# Mutations in a minibinder directed at the toxin RelE

The target was the addiction module toxin RelE, the toxic partner of a bacterial toxin–antitoxin pair. Its binding site combined a lysine-rich helical stretch, a second helical stretch with exposed hydrophobic residues, and an N-terminal strand.

Target sequence, possibly one domain of the protein: MEINKTSKFTKSAKRLAKRYKKFTNDLITLNNELQNGVKTSIDLGDNFYKIRLKNSSNLSGKSGGFRVVYFLKTNENEIYLLDIYSKNDVSNISKDKLIQLAKASHLIQ

Starting 65-residue minibinder: GEEEEDEDGLRYLRALLRRVEEGNDPLAKAAERAAAGGRYTRSSIIAMLRWQLSDDDSEKFPKPQ

This is the structural model for those sequences.
Amino acid sequence: MEINKTSKFTKSAKRLAKRYKKFTNDLITLNNELQNGVKTSIDLGDNFYKIRLKNSSNLSGKSGGFRVVYFLKTNENEIYLLDIYSKNDVSNISKDKLIQLAKASHLIQ
Amino acid sequence: GEEEEDEDGLRYLRALLRRVEEGNDPLAKAAERAAAGGRYTRSSIIAMLRWQLSDDDSEKFPKPQ
């Protein structure tokens, strides 16, 4: 399984890394979970997925942690990370936004 | 603007990478303790930080050790 990043994911990750000092460890955890199989991912349809990720900088359990949305290119066995956000900042991400992110990265037409 | 925020984030990540490489950062020390338990190494943290600093969108996510 190959894991690729998009420009939106990168910008969001850099902003979170500035805000949360332990964020790099959370990215390493994400990588391990994606490489070991995506058993905890939520299927959003049309090859879009969402995975929950603990926020090591805030372990209260009430913050909701991070969410990562990705596109799975099944014919090539590749994951494309589309965005990452804190649940405290974003309650949900719409299907229209997922489609816009995938089009911006040329993953769909 | 947004470009200045990206540069601020890059400066923070570069400073963190330097501290991890020097062994002076609490994150690096916590990772070394976890590496003794077989989870994360300093080199894994360095690889992920360098990935975060890369502008190449085609660059693959670092493989775990």
């Amino acid at each position: 399984m190959e894991i690729n990043k998009t420009s939106k994911f990168t910008k969001s990750a850099k902003r979170l890394a500035k805000r949360y000092k332990k964020f790099t460890n959370d990215l390493i955890t994400l990588n391990n979970e994606l490489q070991n199989g995506v058993k905890t991912s939520i299927d959003l349809g049309d090859n879009f997925y969402k995975i929950r990720l603990k926020n090591s900088s805030n372990l209260s359990g009430k913050s909701g942690g991070f969410r990562v949305v990705y596109f799975l290119k099944t014919n090539e066995n590749e994951i494309y990370l589309l965005d990452i956000y804190s649940k405290n900042d974003v309650s949900n991400i719409s299907k229209d936004k997922l489609i816009q992110l995938a089009k911006a990265s040329h993953l769909i037409q | 603007g947004e470009e200045e925020e990206d540069e601020d984030g890059l400066r923070y990540l570069r400073a963190l990478l330097r501290r991890v490489e020097e062994g002076n950062d609490p994150l690096a020390k916590a990772a070394e303790r976890a590496a003794a338990g077989g989870r994360y190494t300093r080199s894994s943290i360095i690889a992920m930080l360098r990935w975060q600093l890369s502008d190449d969108d085609s660059e693959k996510f670092p493989k775990p050790q």

Binder helix 1 lay against target K11, K14, A17 and K18. Helix 3 covered target T24, L27 and I28 and reached K5 and F9, while the binder's C-terminal loop paired with the target strand at I3. Every verdict on binding, like every structure, came from computation rather than measurement. Each candidate was made from and compared with the best design so far, termed the template.

## W51V

The first candidate replaced binder W51, a helix 3 residue resting on target K5 and F9, with valine. Predicted affinity fell, and the starting design remained the template. The candidate could not be placed reliably on the target. Valine was probably too short to cover the surface that the broad indole ring had occupied.

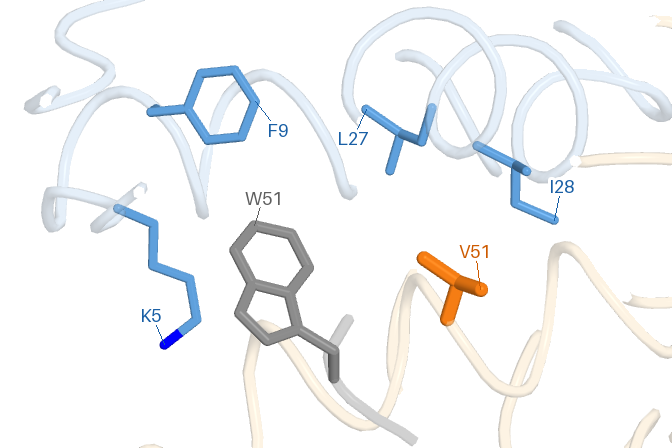
W51V laid onto the template's pose, with the old side chain in gray, the new one in orange, and target K5, F9, L27 and I28 in blue. The close-ups each come from a single predicted structure, whose polar contacts are dashed; the text goes by what most predictions agree on, which may be fewer bonds.

## L10N

In helix 1, binder L10 lay against target K14 and was changed to asparagine. The mutation was predicted to be beneficial, and this candidate became the template. N10 kept the packing and added a hydrogen bond to K14, suggesting that a polar partner suited the lysine better. Contacts also shifted elsewhere: for example, a backbone hydrogen bond to target K5 passed from binder D56 to W51, and binder Y40 reached target N25.

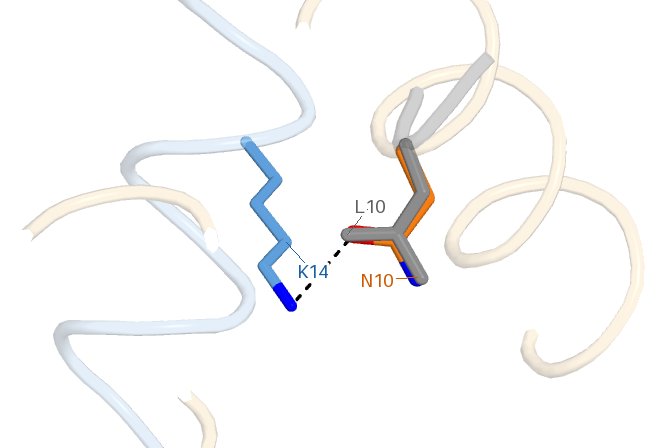
L10N beside target K14.

## M48V

Binder M48, in helix 3, spanned target T24, L27, I28 and N31. Shortening it to valine was predicted to be neutral, so the template kept methionine. V48 no longer reached N31 but still met the other residues, which apparently supplied most of the useful packing.

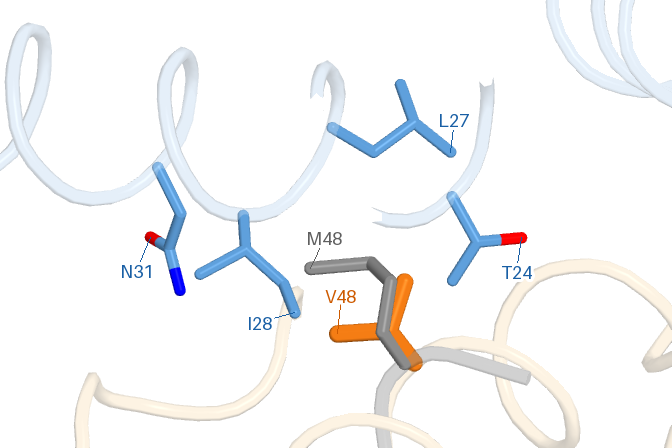
M48V with target T24, L27, I28 and N31.

## L13D

Aspartate was substituted for binder L13, which sat in helix 1 against target K14. Predicted affinity dropped sharply, and the mutation was discarded. No dependable binding arrangement emerged. Although a nearby lysine might seem to invite an acid, leucine probably lay along its hydrocarbon stem, where a partly buried carboxylate would be costly.

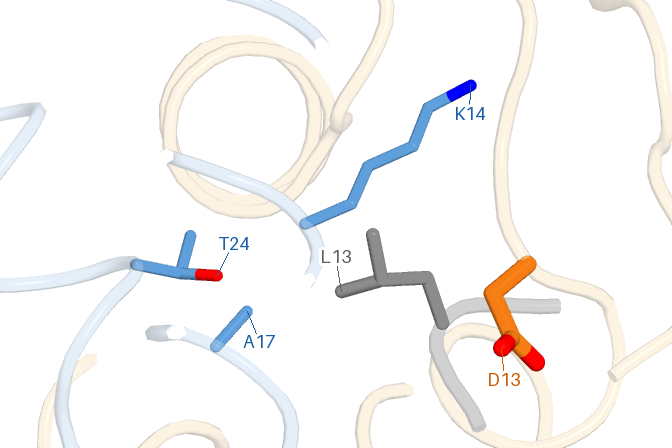
L13D overlaid on the template's pose, near target K14, A17 and T24.

## L13W

The same binder leucine, packed against target K14, was next exchanged for tryptophan. This was predicted to destabilize the complex severely, and L13 was retained. The binder's placement was again uncertain. Hydrophobicity alone seemed insufficient, perhaps because the large, rigid ring did not fit the space available to leucine.

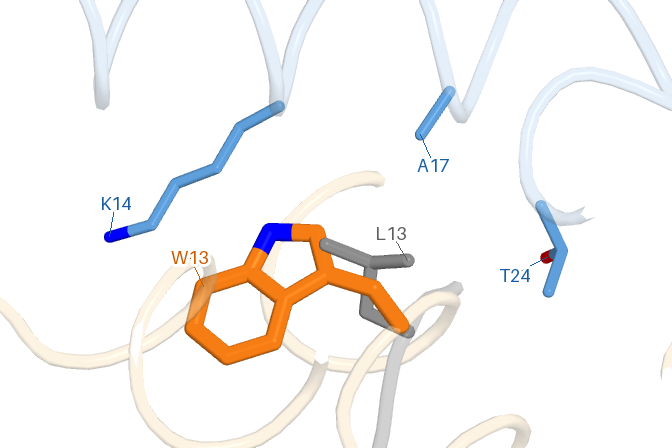
L13W with target K14, A17 and T24.

## Y12T

Binder Y12, whose side chain extended from helix 1 over target A17 and K18, was mutated to threonine. Predicted affinity decreased, leaving the template unchanged. T12 touched K18 but not A17, and binder L27 and W51 lost their respective contacts with target K21 and L81. The smaller residue probably covered too little of the target helix.

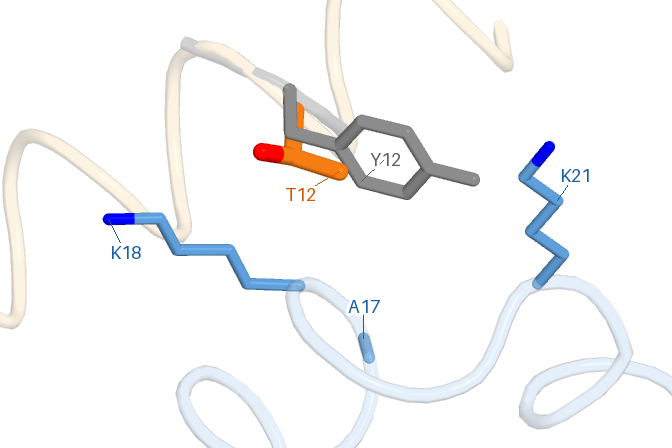
Y12T near target A17, K18 and K21.

## Y12G

Another candidate put glycine in place of binder Y12, removing the side chain that met target A17 and K18. The mutation was predicted to be deleterious and was not kept. G12 made no lasting contact with the target. As with threonine, lost packing was a likely cause, and glycine may also have loosened the helix.

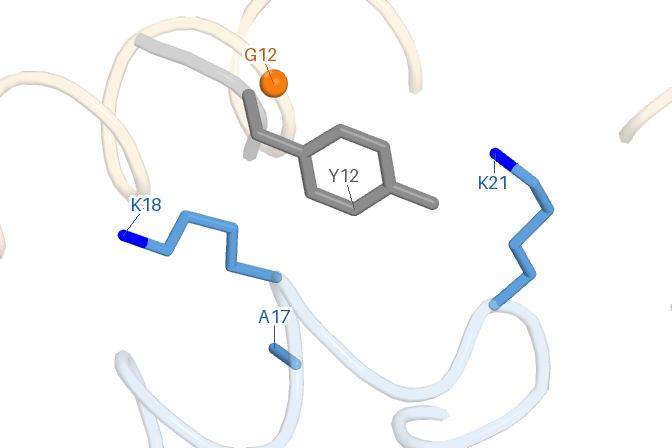
Y12G with target A17, K18 and K21.

## F61M

Methionine replaced binder F61, a C-terminal loop residue that shared a backbone hydrogen bond with target I3 and packed against I3, L30, N31 and L81. Predicted affinity rose, and the mutation joined L10N in the template.

M61 preserved the backbone pairing and the packing with I3 and N31, but gave up L30 and L81. Elsewhere, binder E5 formed a salt bridge with target R15, binder L53 a backbone hydrogen bond to target K14, and binder K63 a hydrogen bond to the backbone of target M1. A flexible side chain may have let the wider interface settle more favorably, despite touching less of the target itself.

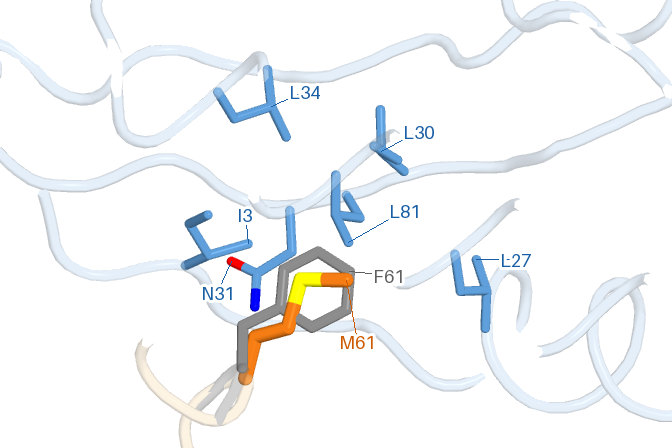
F61M among target I3, L27, L30, N31, L34 and L81.

## L13P

Binder L13, which in this template contacted both K14 and A17 of the target, was changed to proline. A fall in predicted affinity left the template as it was. P13 had no persistent target contact, and helix 1 lost interactions with target K11, R15 and K18, although binder Q52 gained target F23. Proline lacks the amide hydrogen needed for helical bonding, so it probably distorted the helix as well as removing leucine's close fit.

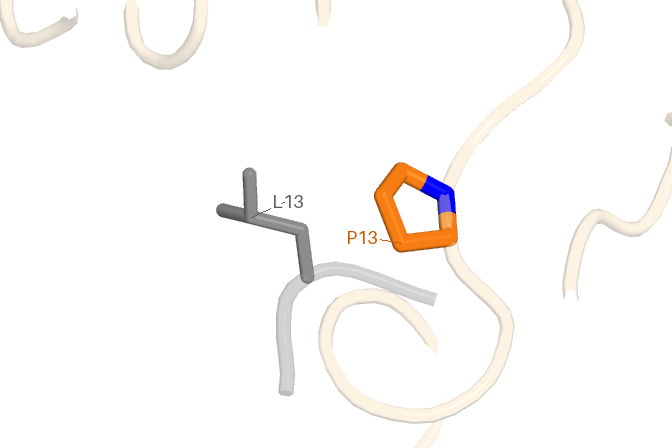
L13P, with the template binder laid onto the candidate's pose.

## L27P

Proline was also placed in helix 2 at binder L27, which only grazed target K21. Predicted affinity was essentially unchanged, and the mutation was not adopted. P27 formed no regular contact, while binder K60 took over from K63 in a salt bridge to target E2. The position's peripheral location may explain why it tolerated even proline.

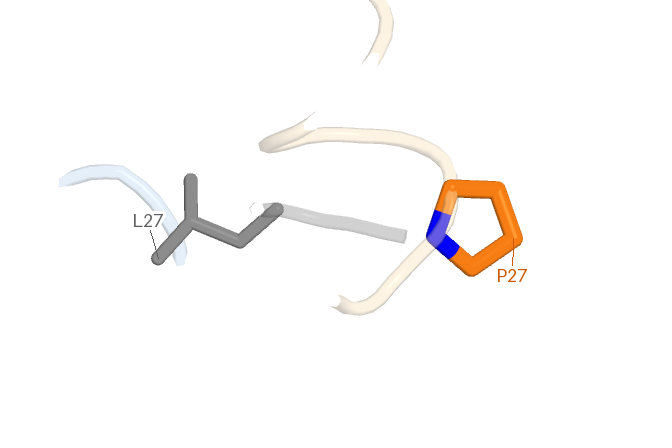
L27P, with the template binder superposed on the candidate's pose.

## N10D

Binder N10, hydrogen-bonded to and packed against target K14, was converted to aspartate. The predicted effect was neutral, and asparagine stayed. D10 retained the packing and formed a salt bridge with K14. Either small polar residue seemed adequate, possibly because the cost of stripping water from a charge offset the added attraction.

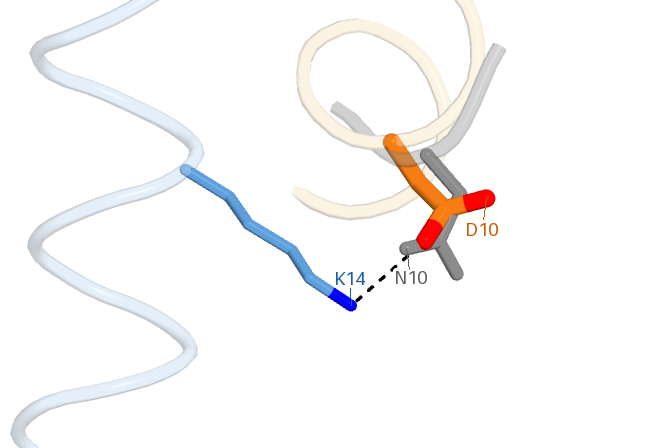
N10D beside target K14.

## D57E

In the binder's C-terminal loop, D57 leaned on target T6 and was lengthened to glutamate. Predicted affinity held steady, so the template was retained. E57 touched target T6 and S7 and hydrogen-bonded to the S7 backbone. These additions brought no evident benefit, perhaps because a longer side chain loses more freedom when held in place.

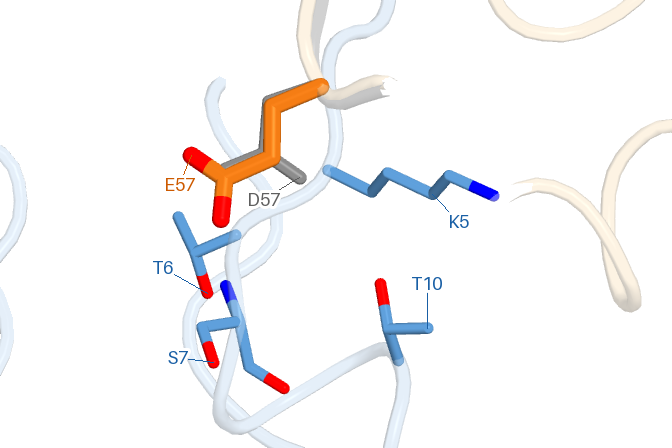
D57E with target K5, T6, S7 and T10.

## M61R

Arginine was introduced at binder M61, which paired with the backbone of target I3 and packed against I3 and N31. The mutation was predicted to be strongly deleterious and was rejected. Modelling gave no trustworthy arrangement of the complex. This largely hydrophobic patch had accommodated phenylalanine and methionine, but probably could not compensate for burying a charge.

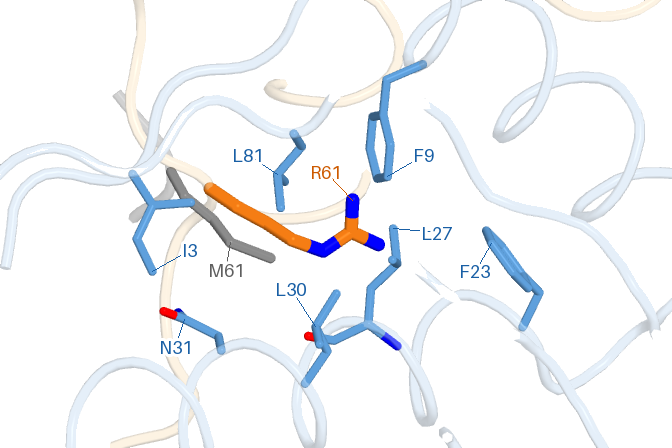
M61R laid onto the template's pose, among target I3, F9, F23, L27, L30, N31 and L81.

## R39H

Binder R39, a loop residue in marginal contact with target I28 and T29, became histidine. There was no appreciable change in predicted affinity, and arginine was kept. H39 brushed target I28 and N32, while binder Y12 gained contact with target K21. Neither side chain at position 39 appeared engaged enough to matter.

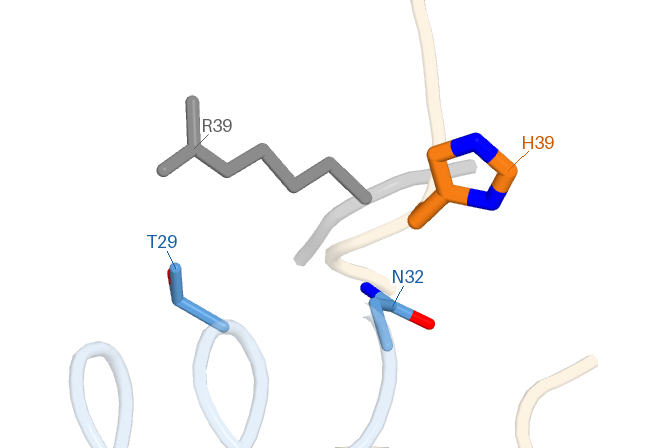
R39H near target T29 and N32.

## D6V

Early in helix 1, binder D6 lay against target K11 and was replaced by valine. The mutation was predicted to stabilize the complex and was carried forward with L10N+F61M.

V6 packed against both K11 and R15 of the target. Binder E2 gained salt bridges to target K8 and R15, along with packing on R15, while binder D8 lost its bridge to target K18. Removing an acid beside basic residues might seem unfavorable, but D6 had formed no salt bridge. Valine probably suited their hydrocarbon stems and may have helped position binder E2 near the charged tips of K8 and R15.

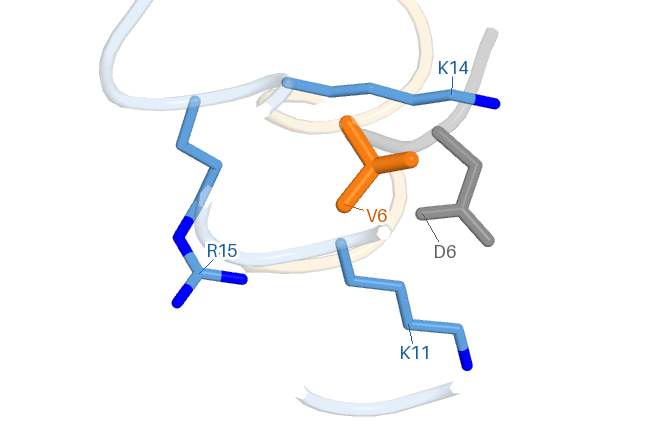
D6V with target K11, K14 and R15.

## L53E

Glutamate replaced binder L53, a helix 3 residue whose backbone hydrogen-bonded to target K14. Predicted affinity fell steeply, and leucine was retained. The backbone bond survived, but binder E2 lost its interactions with target K8 and R15. New packing of binder Q52 on target F23 and binder K60 on target E2 did not compensate. Leucine may have supported the arrangement of the binder's helices, an indirect role that glutamate could not fill.

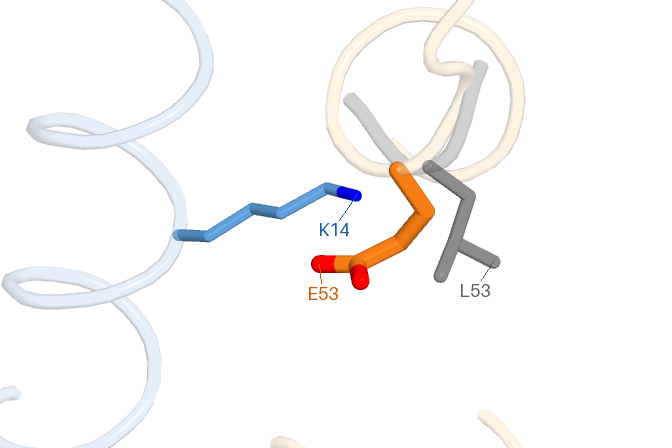
L53E beside target K14.

## D8A

Binder D8 in helix 1, by now only skimming target K18, was trimmed to alanine. This was predicted to be neutral and was not carried forward. A8 remained in similarly faint contact, and binder K60 gained a salt bridge to target E2. With its own salt bridge already absent from the template, the aspartate presumably had little left to contribute.

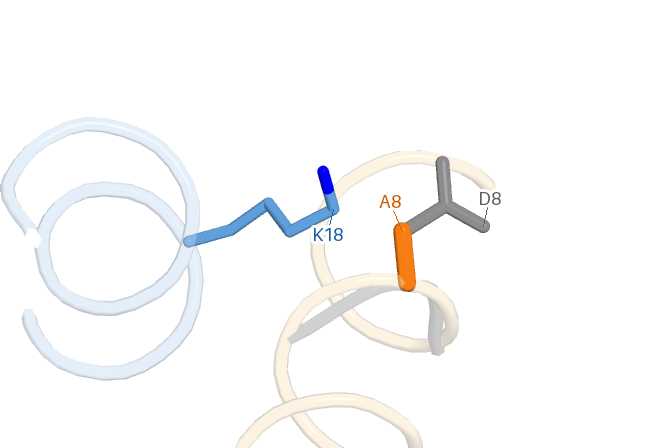
D8A beside target K18.

## L49N

In helix 3, binder L49 rested on target T24 and was mutated to asparagine. A large decrease in predicted affinity ruled the candidate out. Its position on the target could not be established with confidence. A polar amide may have disrupted hydrophobic packing at the interface or within the binder, and asparagine is also less suited to a helix than leucine.

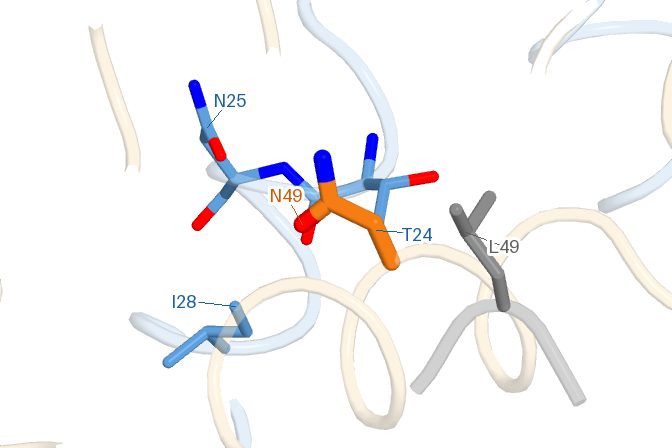
L49N overlaid on the template's pose, near target T24, N25 and I28.

## L53H

Histidine was substituted for binder L53, which met target K14 through a backbone hydrogen bond. The mutation was predicted to destabilize the complex greatly, and the template stood. H53 kept that bond, and binder I45, M48 and D57 gained contacts with target I28, N31 and T10, respectively. As with glutamate, however, binder E2 lost its hold on target K8 and R15. The shared loss suggested that leucine helped position helix 1, although its direct target contact did not explain either result.

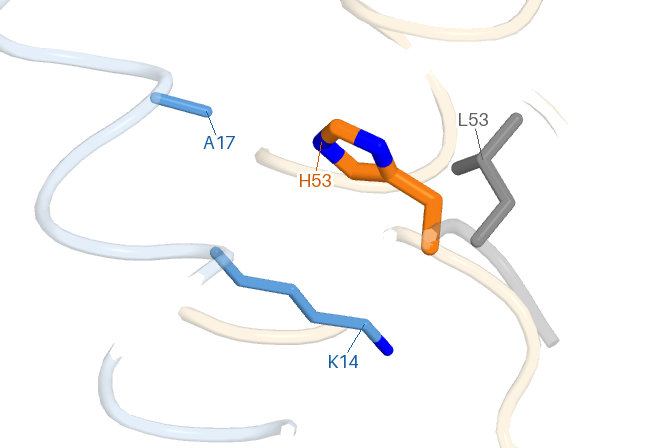
L53H with target K14 and A17.

## D6V+L10N+F61M and the preferences of the site

The best design overall carried D6V+L10N+F61M. Its predicted affinity was far higher than that of the starting design, and its interface was modelled with confidence.

Final sequence: GEEEEVEDGNRYLRALLRRVEEGNDPLAKAAERAAAGGRYTRSSIIAMLRWQLSDDDSEKMPKPQ

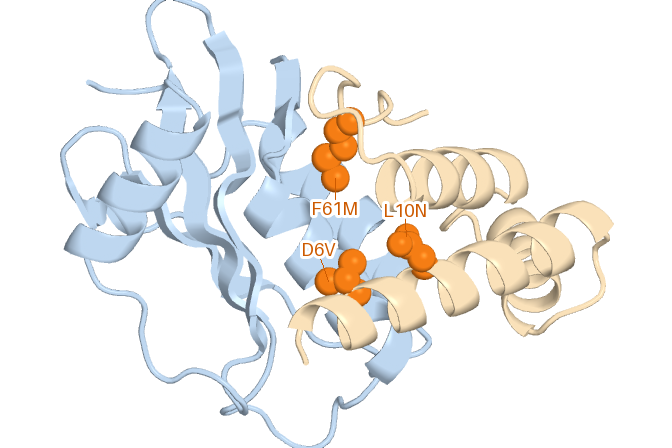
The final complex, with the target in pale blue, the binder in pale orange and the side chains changed by D6V+L10N+F61M as orange spheres.

Along the target's basic helix, the predictions favored a mixture of packing and polar contacts: valine at binder position 6 against target K11 and R15, asparagine or aspartate at 10 for target K14, tyrosine at 12 over target A17 and K18, and leucine at 13 against target K14 and A17. Binder E2 and D55 supplied salt bridges, though neither was varied.

In binder helix 3, they favored the large ring of W51, leucines at 49 and 53, and methionine or valine at 48 against target T24, L27 and I28. At the target strand, binder position 61 was best served by a flexible hydrophobic residue, with methionine ahead of phenylalanine. The substitutions tried at binder positions 8, 27, 39 and 57 made little predicted difference.

The predictions argued against shrinking binder Y12 or W51, placing aspartate, tryptophan or proline at 13, and introducing polar or charged residues at 49, 53 or 61. Despite the site's many positive charges, they favored preserving well-fitted hydrophobic side chains over simply adding acidic ones.